The starting design is a nanobody (VHH) modelled against UPF0102 protein DBY08_01315 from Eubacteriales, possibly a single domain of that protein. Every structure and binding outcome here is computed, with no measurement behind it.

Target: MADKKNLGNAGEKLAEEVLKAKGYFIIKRNYSCPYGEVDIIAVKNKVISFVEVKTRTSSHYGSPAEAVDLKKQRHIKNTAKYFLSRYKREYEAVEFHIIEILANHITGLEL

Starting design: EVQLVESGGGVVQPGGSLRLSCVASRISFSISVMAWYRQTPGNQRDWLATIDILDNTKYADSVKGRFTVSRDNAKNTVYLQMNSLRPEDTALYYCRDYLYGYWGQGTLVTVSS

The predicted pose of the binder on its target:
């Protein structure tokens, strides 16, 4: 659906701005390789972060960030290894992050 | 409920060794940075060691060369091997998960004669 894809893209742009505001430099957006994909690759203080962005619009009682299953964990690690094999700059550590963005649009209020 | 449970603490003589373990429940931390901290009464928790998702390690100067962090993702366990222990290493030792931010309850290490 176009609305869902547009909301996902907006969520990723917001996550990027949040990371920049926290002092991260964005290396890649929507990175893809034979082993998988990751929404954002960023760096701060020689620490490279692989970031997944989850955008939610539901108002129902939602779960907090869920554990990443073992298959996805292997894909994330292999995606990181693939990217880093081509990364020419010095780094000291590698991290994985989840950014959850909850966007609620409340309508029908009588003002 | 996610829990990190440390074990392996005890009483040991100066110069001795201990191996601490941290087992996670309900999360897999193979993609989490894991860390060890320690705390003495009345003080903040002091960072000791970190192991990242590709097994790169970093250590505080006070423990470098004496402590080694490692992990076994199949057992969902992080270890801290502590060698050449000194009385000043006496503390409550905690592990921490950096992906979700959980702490363990701690395991006590006492180094004394």
């Amino acid at each position: 659906m176009a609305d869902k894809k547009n909301l996902g893209n907006a969520g990723e742009k917001l996550a990027e701005e949040v990371l920049k505001a926290k002092g991260y430099f964005i290396i890649k957006r929507n990175y893809s390789c034979p082993y998988g994909e990751v929404d954002i690759i960023a760096v701060k203080n020689k620490v490279i972060s692989f970031v997944e962005v989850k955008t939610r619009t539901s108002s129902h009682y939602g779960s907090p960030a869920e554990a990443v299953d073992l298959k996805k964990q292997r894909h994330i690690k292999n995606t990181a290894k693939y990217f880093l094999s081509r990364y020419k700059r010095e780094y000291e550590a590698v991290e994985f992050h989840i950014i959850e963005i909850l966007a609620n649009h409340i309508t029908g209020l009588e003002l | 409920e996610v829990q990190l449970v440390e074990s392996g603490g005890g009483v040991v003589q100066p110069g001795g060794s201990l191996r601490l373990s941290c087992v996670a429940s309900r999360i897999s931390f193979s993609i989490s940075v894991m860390a060890w901290y320690r705390q003495t009464p009345g003080n903040q928790r002091d960072w000791l060691a970190t192991i990242d998702i590709l097994d790169n390690t970093k250590y505080a100067d006070s423990v470098k060369g004496r402590f080694t962090v490692s992990r076994d993702n199949a057992k969902n366990t992080v270890y801290l091997q502590m060698n050449s222990l000194r009385p000043e290493d006496t503390a409550l030792y905690y592990c921490r998960d950096y992906l979700y931010g959980y702490w363990g309850q701690g395991t006590l290490v006492t180094v004394s004669s």

Numbering runs sequentially along each chain, without an antibody scheme. In the nanobody's CDR1, S28 and S30 hydrogen-bond to target Q73, I31 nestles among target V68, Q73, I76, K77 and F96, and V33 touches target E95. In CDR2, D52, I53 and L54 gather around V94 on a target strand. In CDR3, L99 meets target F96, and Y100 hydrogen-bonds to the backbone of target E66.

All replacements are in the nanobody. Each variant is compared with the parent sequence, the best design so far, which changes only when a variant is superior.

Problem: How does S30→N + I53→A, in CDR1 and CDR2, compare with the parent sequence?

Solution: It is inferior by the score, and no reliable pose emerges. Asparagine may not reproduce serine's hydrogen bond to target Q73, and alanine offers less surface to cover target V94. Either could be responsible.

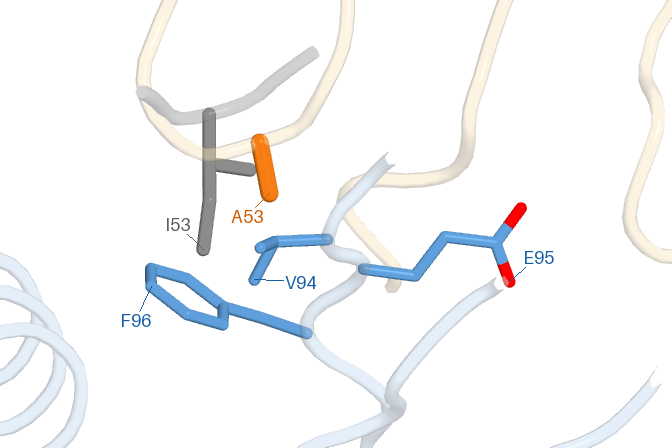
I53→A beside target V94, E95 and F96, with the old side chain gray, the new one orange and target residues blue. Dashes in these pictures mark polar contacts in a single prediction; only those that persist from model to model count as bonds in the text.

Problem: What follows from D52→N + L54→I in CDR2?

Solution: The variant is far inferior by the score, with its placement uncertain. D52 hydrogen-bonds to the backbone of target V94, while L54 rests against target K81 and V94. Removing a charge and moving a side-chain branch look conservative, but together they may disturb this fit.

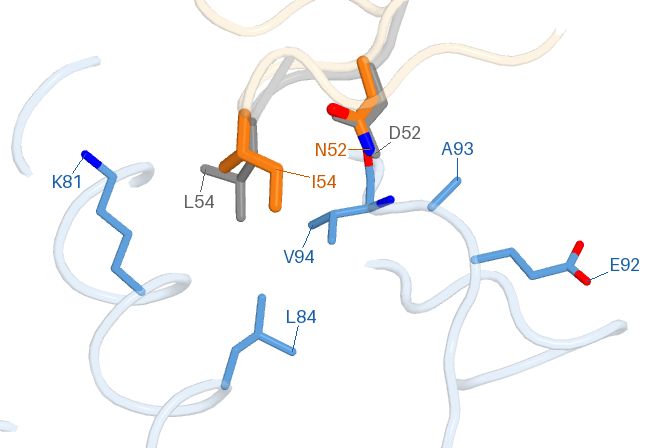
D52→N + L54→I, overlaid on the parent's pose, near target K81, A93 and V94.

Problem: How does V33→Y + D52→Y, in CDR1 and CDR2, fare?

Solution: By the score it is far inferior, and it has no dependable pose. The original small side chains lie against the target strand from A93 to E95, where two aromatic rings may not have room.

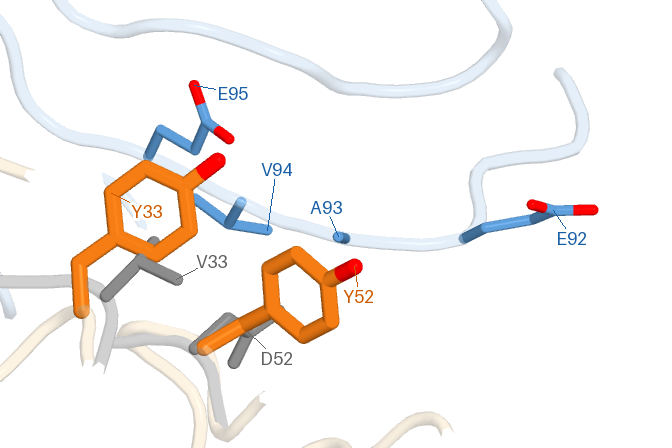
V33→Y + D52→Y, overlaid on the parent's pose, near target A93, V94 and E95.

Problem: What is the effect of S28→P + V33→T in CDR1?

Solution: This variant is far superior by the score and becomes the parent sequence. P28 trades a hydrogen bond to target Q73 for packing against target V68 and Q73, and its ring may stiffen the loop. T33 keeps valine's shape but adds a hydroxyl, exchanging contact with target E95 for a hydrogen bond to the target's V94 backbone. The credit cannot be divided between them.

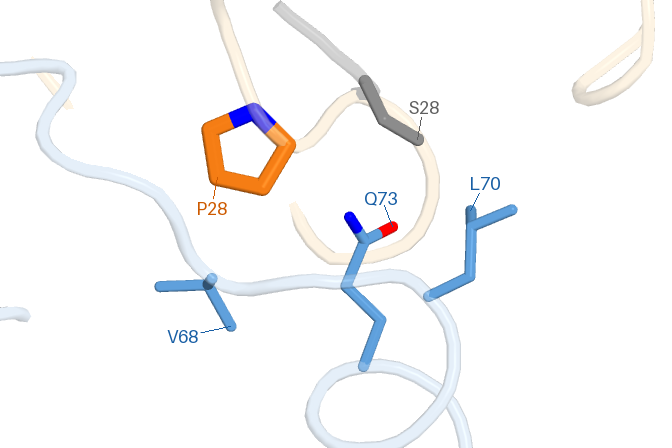
S28→P beside target V68, L70 and Q73.

Problem: How does L54→Y in CDR2 compare?

Solution: It is inferior by the score. Leucine here touches target K81; tyrosine also reaches target K77 and V94 and hydrogen-bonds to the K77 backbone. Further hydrogen bonds appear elsewhere, so the contacts do not explain the decline.

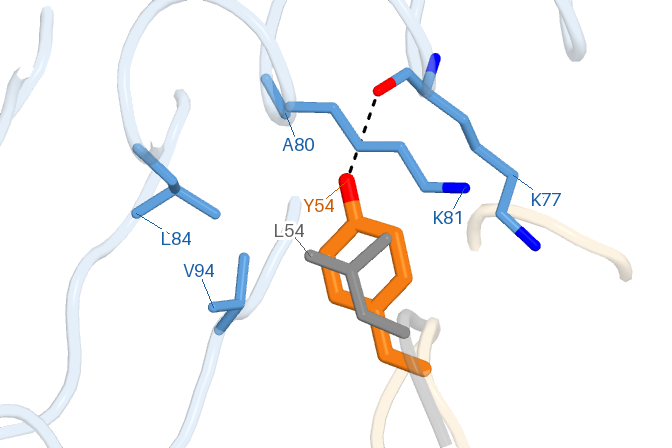
L54→Y beside target K77, K81 and V94.

Problem: What does I31→Y do in CDR1?

Solution: The score rates it far inferior, and the model cannot place it reliably. Isoleucine sits closely among target V68, Q73, I76, K77 and F96, a pocket probably too tight for tyrosine.

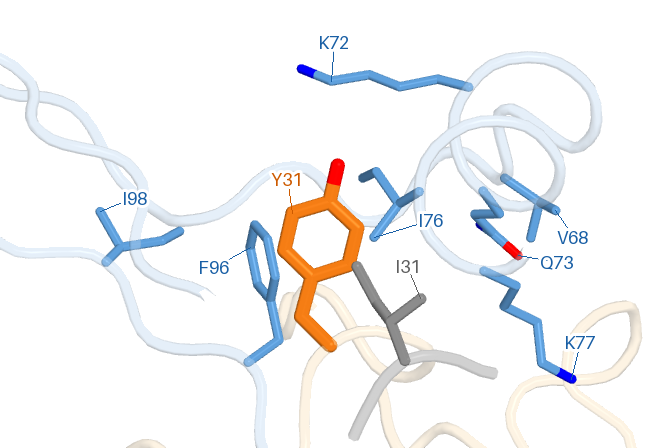
I31→Y among target V68, Q73, I76, K77 and F96.

Problem: How does I31→N + L99→I, in CDR1 and CDR3, turn out?

Solution: It is far inferior by the score, without a trustworthy pose. Asparagine would bring a polar amide to the nonpolar target I76 and F96. Isoleucine, branching nearer the backbone, may not match leucine's fit along target F96, H97 and I98.

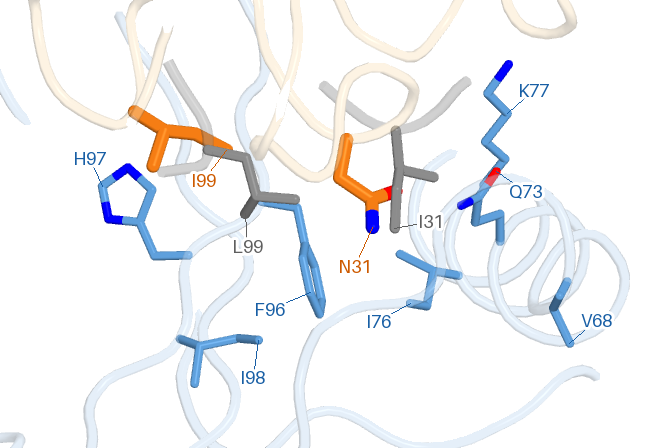
I31→N + L99→I near target I76, F96, H97 and I98.

Problem: What comes of L99→Y + Y100→F in CDR3?

Solution: Judged by the score, the pair is far inferior. Y99 keeps leucine's contacts with target F96 and I98 but loses target H97. Position 100 shifts from target P64 and A65 to A65 and I98. CDR3 may sit less well, despite new backbone hydrogen bonds from the nanobody's S30 and Y98.

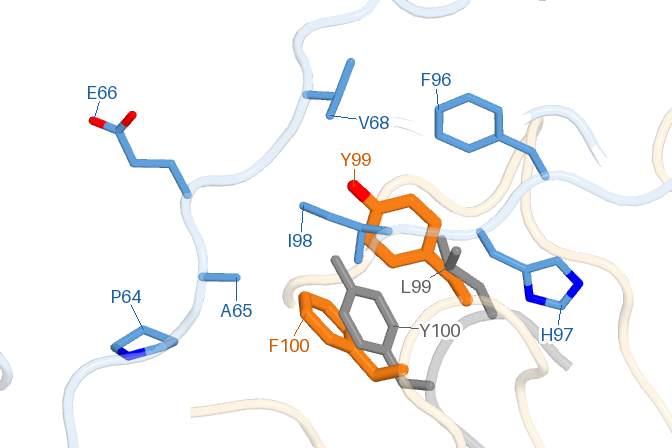
L99→Y + Y100→F near target P64, A65, F96, H97 and I98.

Problem: Where does I53→S + Y98→W, in CDR2 and CDR3, stand?

Solution: It is far inferior by the score. S53 gives up target V94, instead touching target F96 and making a backbone hydrogen bond to target K77. W98 rests on target E95, which tyrosine only grazes. Meanwhile, nanobody I31 loses target I76 and K77, suggesting a costly loosening of its pocket.

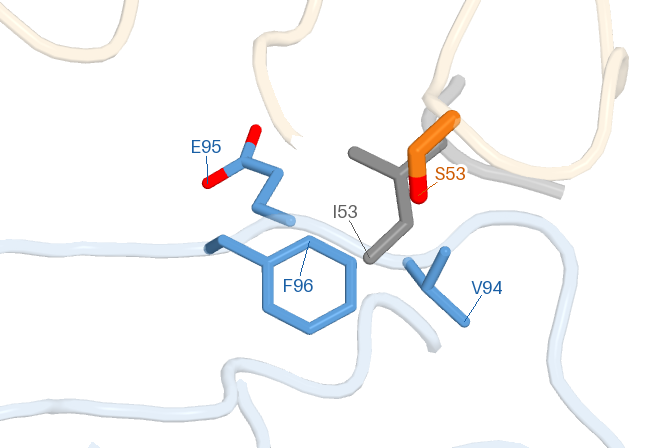
I53→S beside target V94, E95 and F96.

Problem: How does I31→T + T33→N in CDR1 perform?

Solution: The variant is inferior by the score. T31 retains target Q73, I76 and F96 but loses V68 and K77. N33 preserves the hydrogen bond to the target's V94 backbone and adds contact with E95. A hydroxyl in the largely nonpolar pocket is a plausible cost, though neither replacement is isolated.

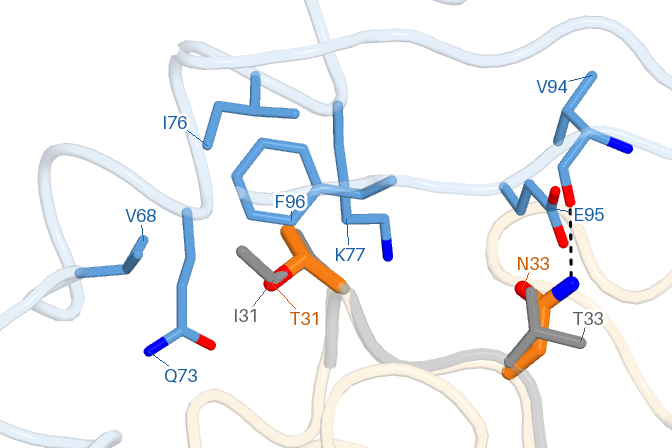
I31→T + T33→N near target Q73, I76, V94, E95 and F96.

Problem: What happens with P28→Y + T33→K in CDR1?

Solution: By the score, this is far inferior. Y28 keeps target Q73 but exchanges V68 for A67 and I98. K33 forms a salt bridge with target E95 in place of the hydrogen bond to V94, while nanobody K58 loses its salt bridge to target E92. The new charge pair apparently cannot offset these disruptions.

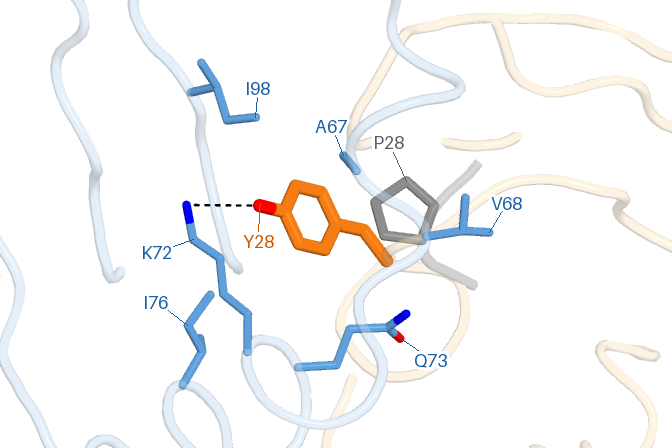
P28→Y beside target A67, V68, Q73 and I98.

Problem: How does I53→V + L54→I in CDR2 rank?

Solution: It ranks as far inferior by the score, and its pose is unresolved. The original residues touch target V94 and K81, respectively. Both replacements remain hydrophobic, suggesting that length and branching matter too.

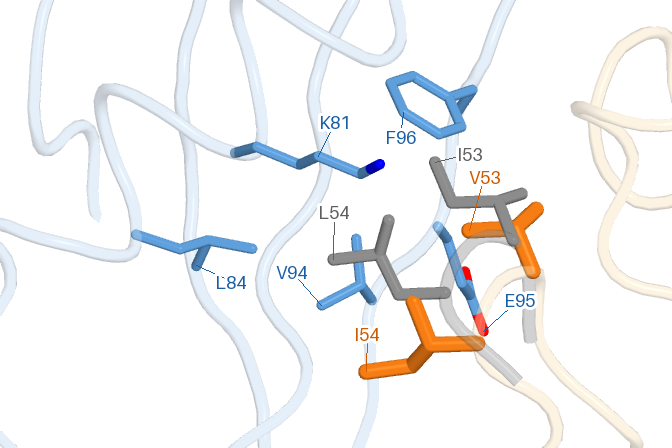
I53→V + L54→I near target K81, L84 and V94.

Problem: What results from F29→Q + T33→I in CDR1?

Solution: The result is far inferior by the score, with no reliable placement. Isoleucine lacks the hydroxyl that threonine offers the target's V94 backbone. F29 only brushes target Q73, so any role it has may lie in supporting the loop.

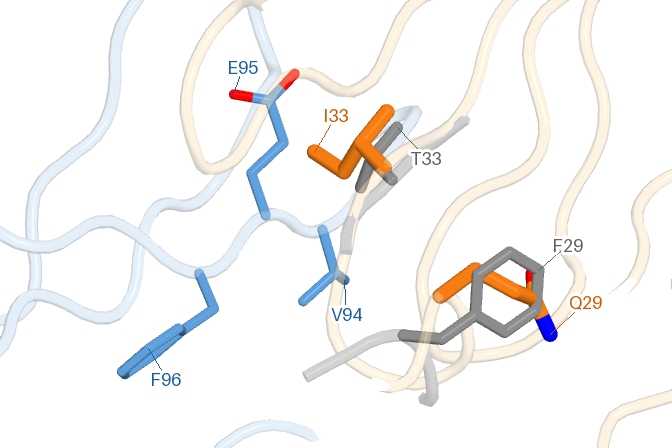
F29→Q + T33→I, overlaid on the parent's pose, near target V94, E95 and F96.

Problem: How does L54→F in CDR2 fare?

Solution: The score places it as inferior. Phenylalanine keeps target K81 and adds L84 and V94, and CDR3 also gains contacts. These gains leave the outcome unexplained, but with tyrosine also inferior, the position seems to prefer leucine to a ring.

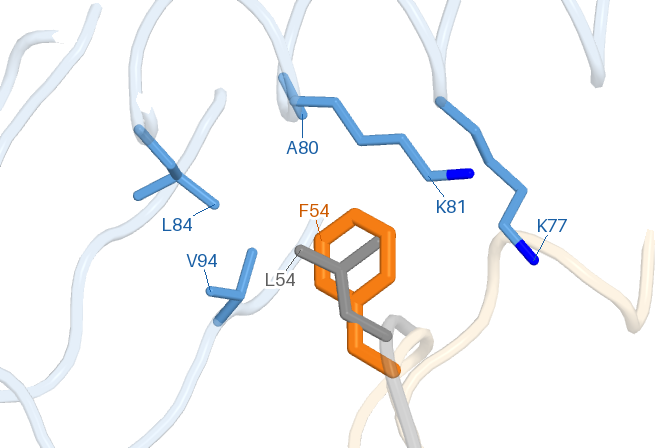
L54→F beside target K81, L84 and V94.

Problem: What is the effect of I53→Y in CDR2?

Solution: It is far inferior by the score. Where isoleucine touches target V94, tyrosine spreads across target K77, A80, V94, E95 and F96. Crowding is possible, although the contacts alone reveal no cause.

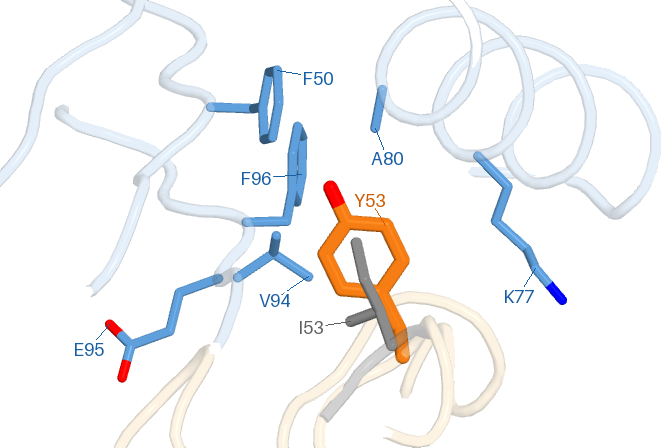
I53→Y among target K77, A80, V94, E95 and F96.

Problem: How does I31→V in CDR1 compare?

Solution: It is superior by the score and becomes the parent sequence. Valine, one carbon smaller, loses target V68 but keeps Q73, I76, K77 and F96. Nanobody R26 gains a backbone-to-backbone hydrogen bond with target A65. A smaller side chain that remains nonpolar may let the loop settle more comfortably.

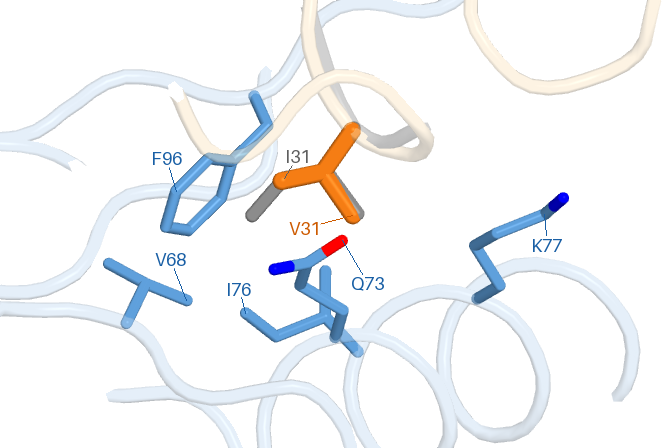
I31→V among target V68, Q73, I76, K77 and F96.

The best design overall carries S28→P + I31→V + V33→T. It is far superior to the starting design by the score, and its predicted interface is confident.

Final design: EVQLVESGGGVVQPGGSLRLSCVASRIPFSVSTMAWYRQTPGNQRDWLATIDILDNTKYADSVKGRFTVSRDNAKNTVYLQMNSLRPEDTALYYCRDYLYGYWGQGTLVTVSS

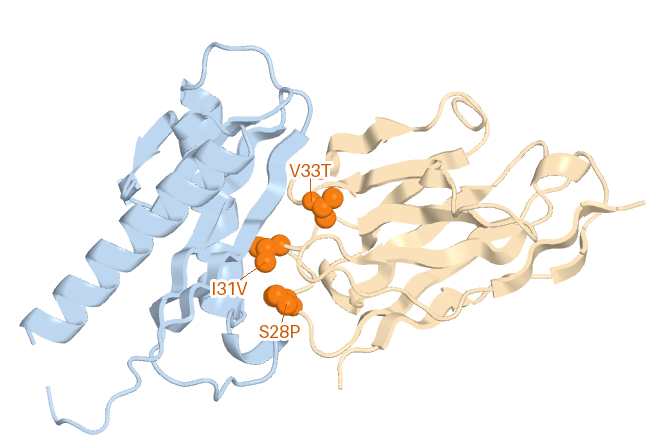
The final complex, with the target pale blue, the nanobody pale orange and side chains that differ from the start as orange spheres.

For this target, the predictions favor a compact nonpolar side chain at nanobody position 31, with valine the best of those tried against target Q73, I76, K77 and F96. They favor P28, against target P64, V68 and Q73, together with T33, although threonine's hydrogen bond is not evident in the final model. They also favor keeping the nanobody's S30 and D52 for hydrogen bonds to target Q73 and the V94 backbone, I53 and L54 over target V94 and K81, L99 along target F96 to I98, and Y100 against target P64. Several of these preferences rest only on paired replacements.

The predictions most clearly disfavor aromatic rings at nanobody positions 31, 53 and 54, and less certainly polar side chains at 31. Close fit appears to matter more than additional contacts.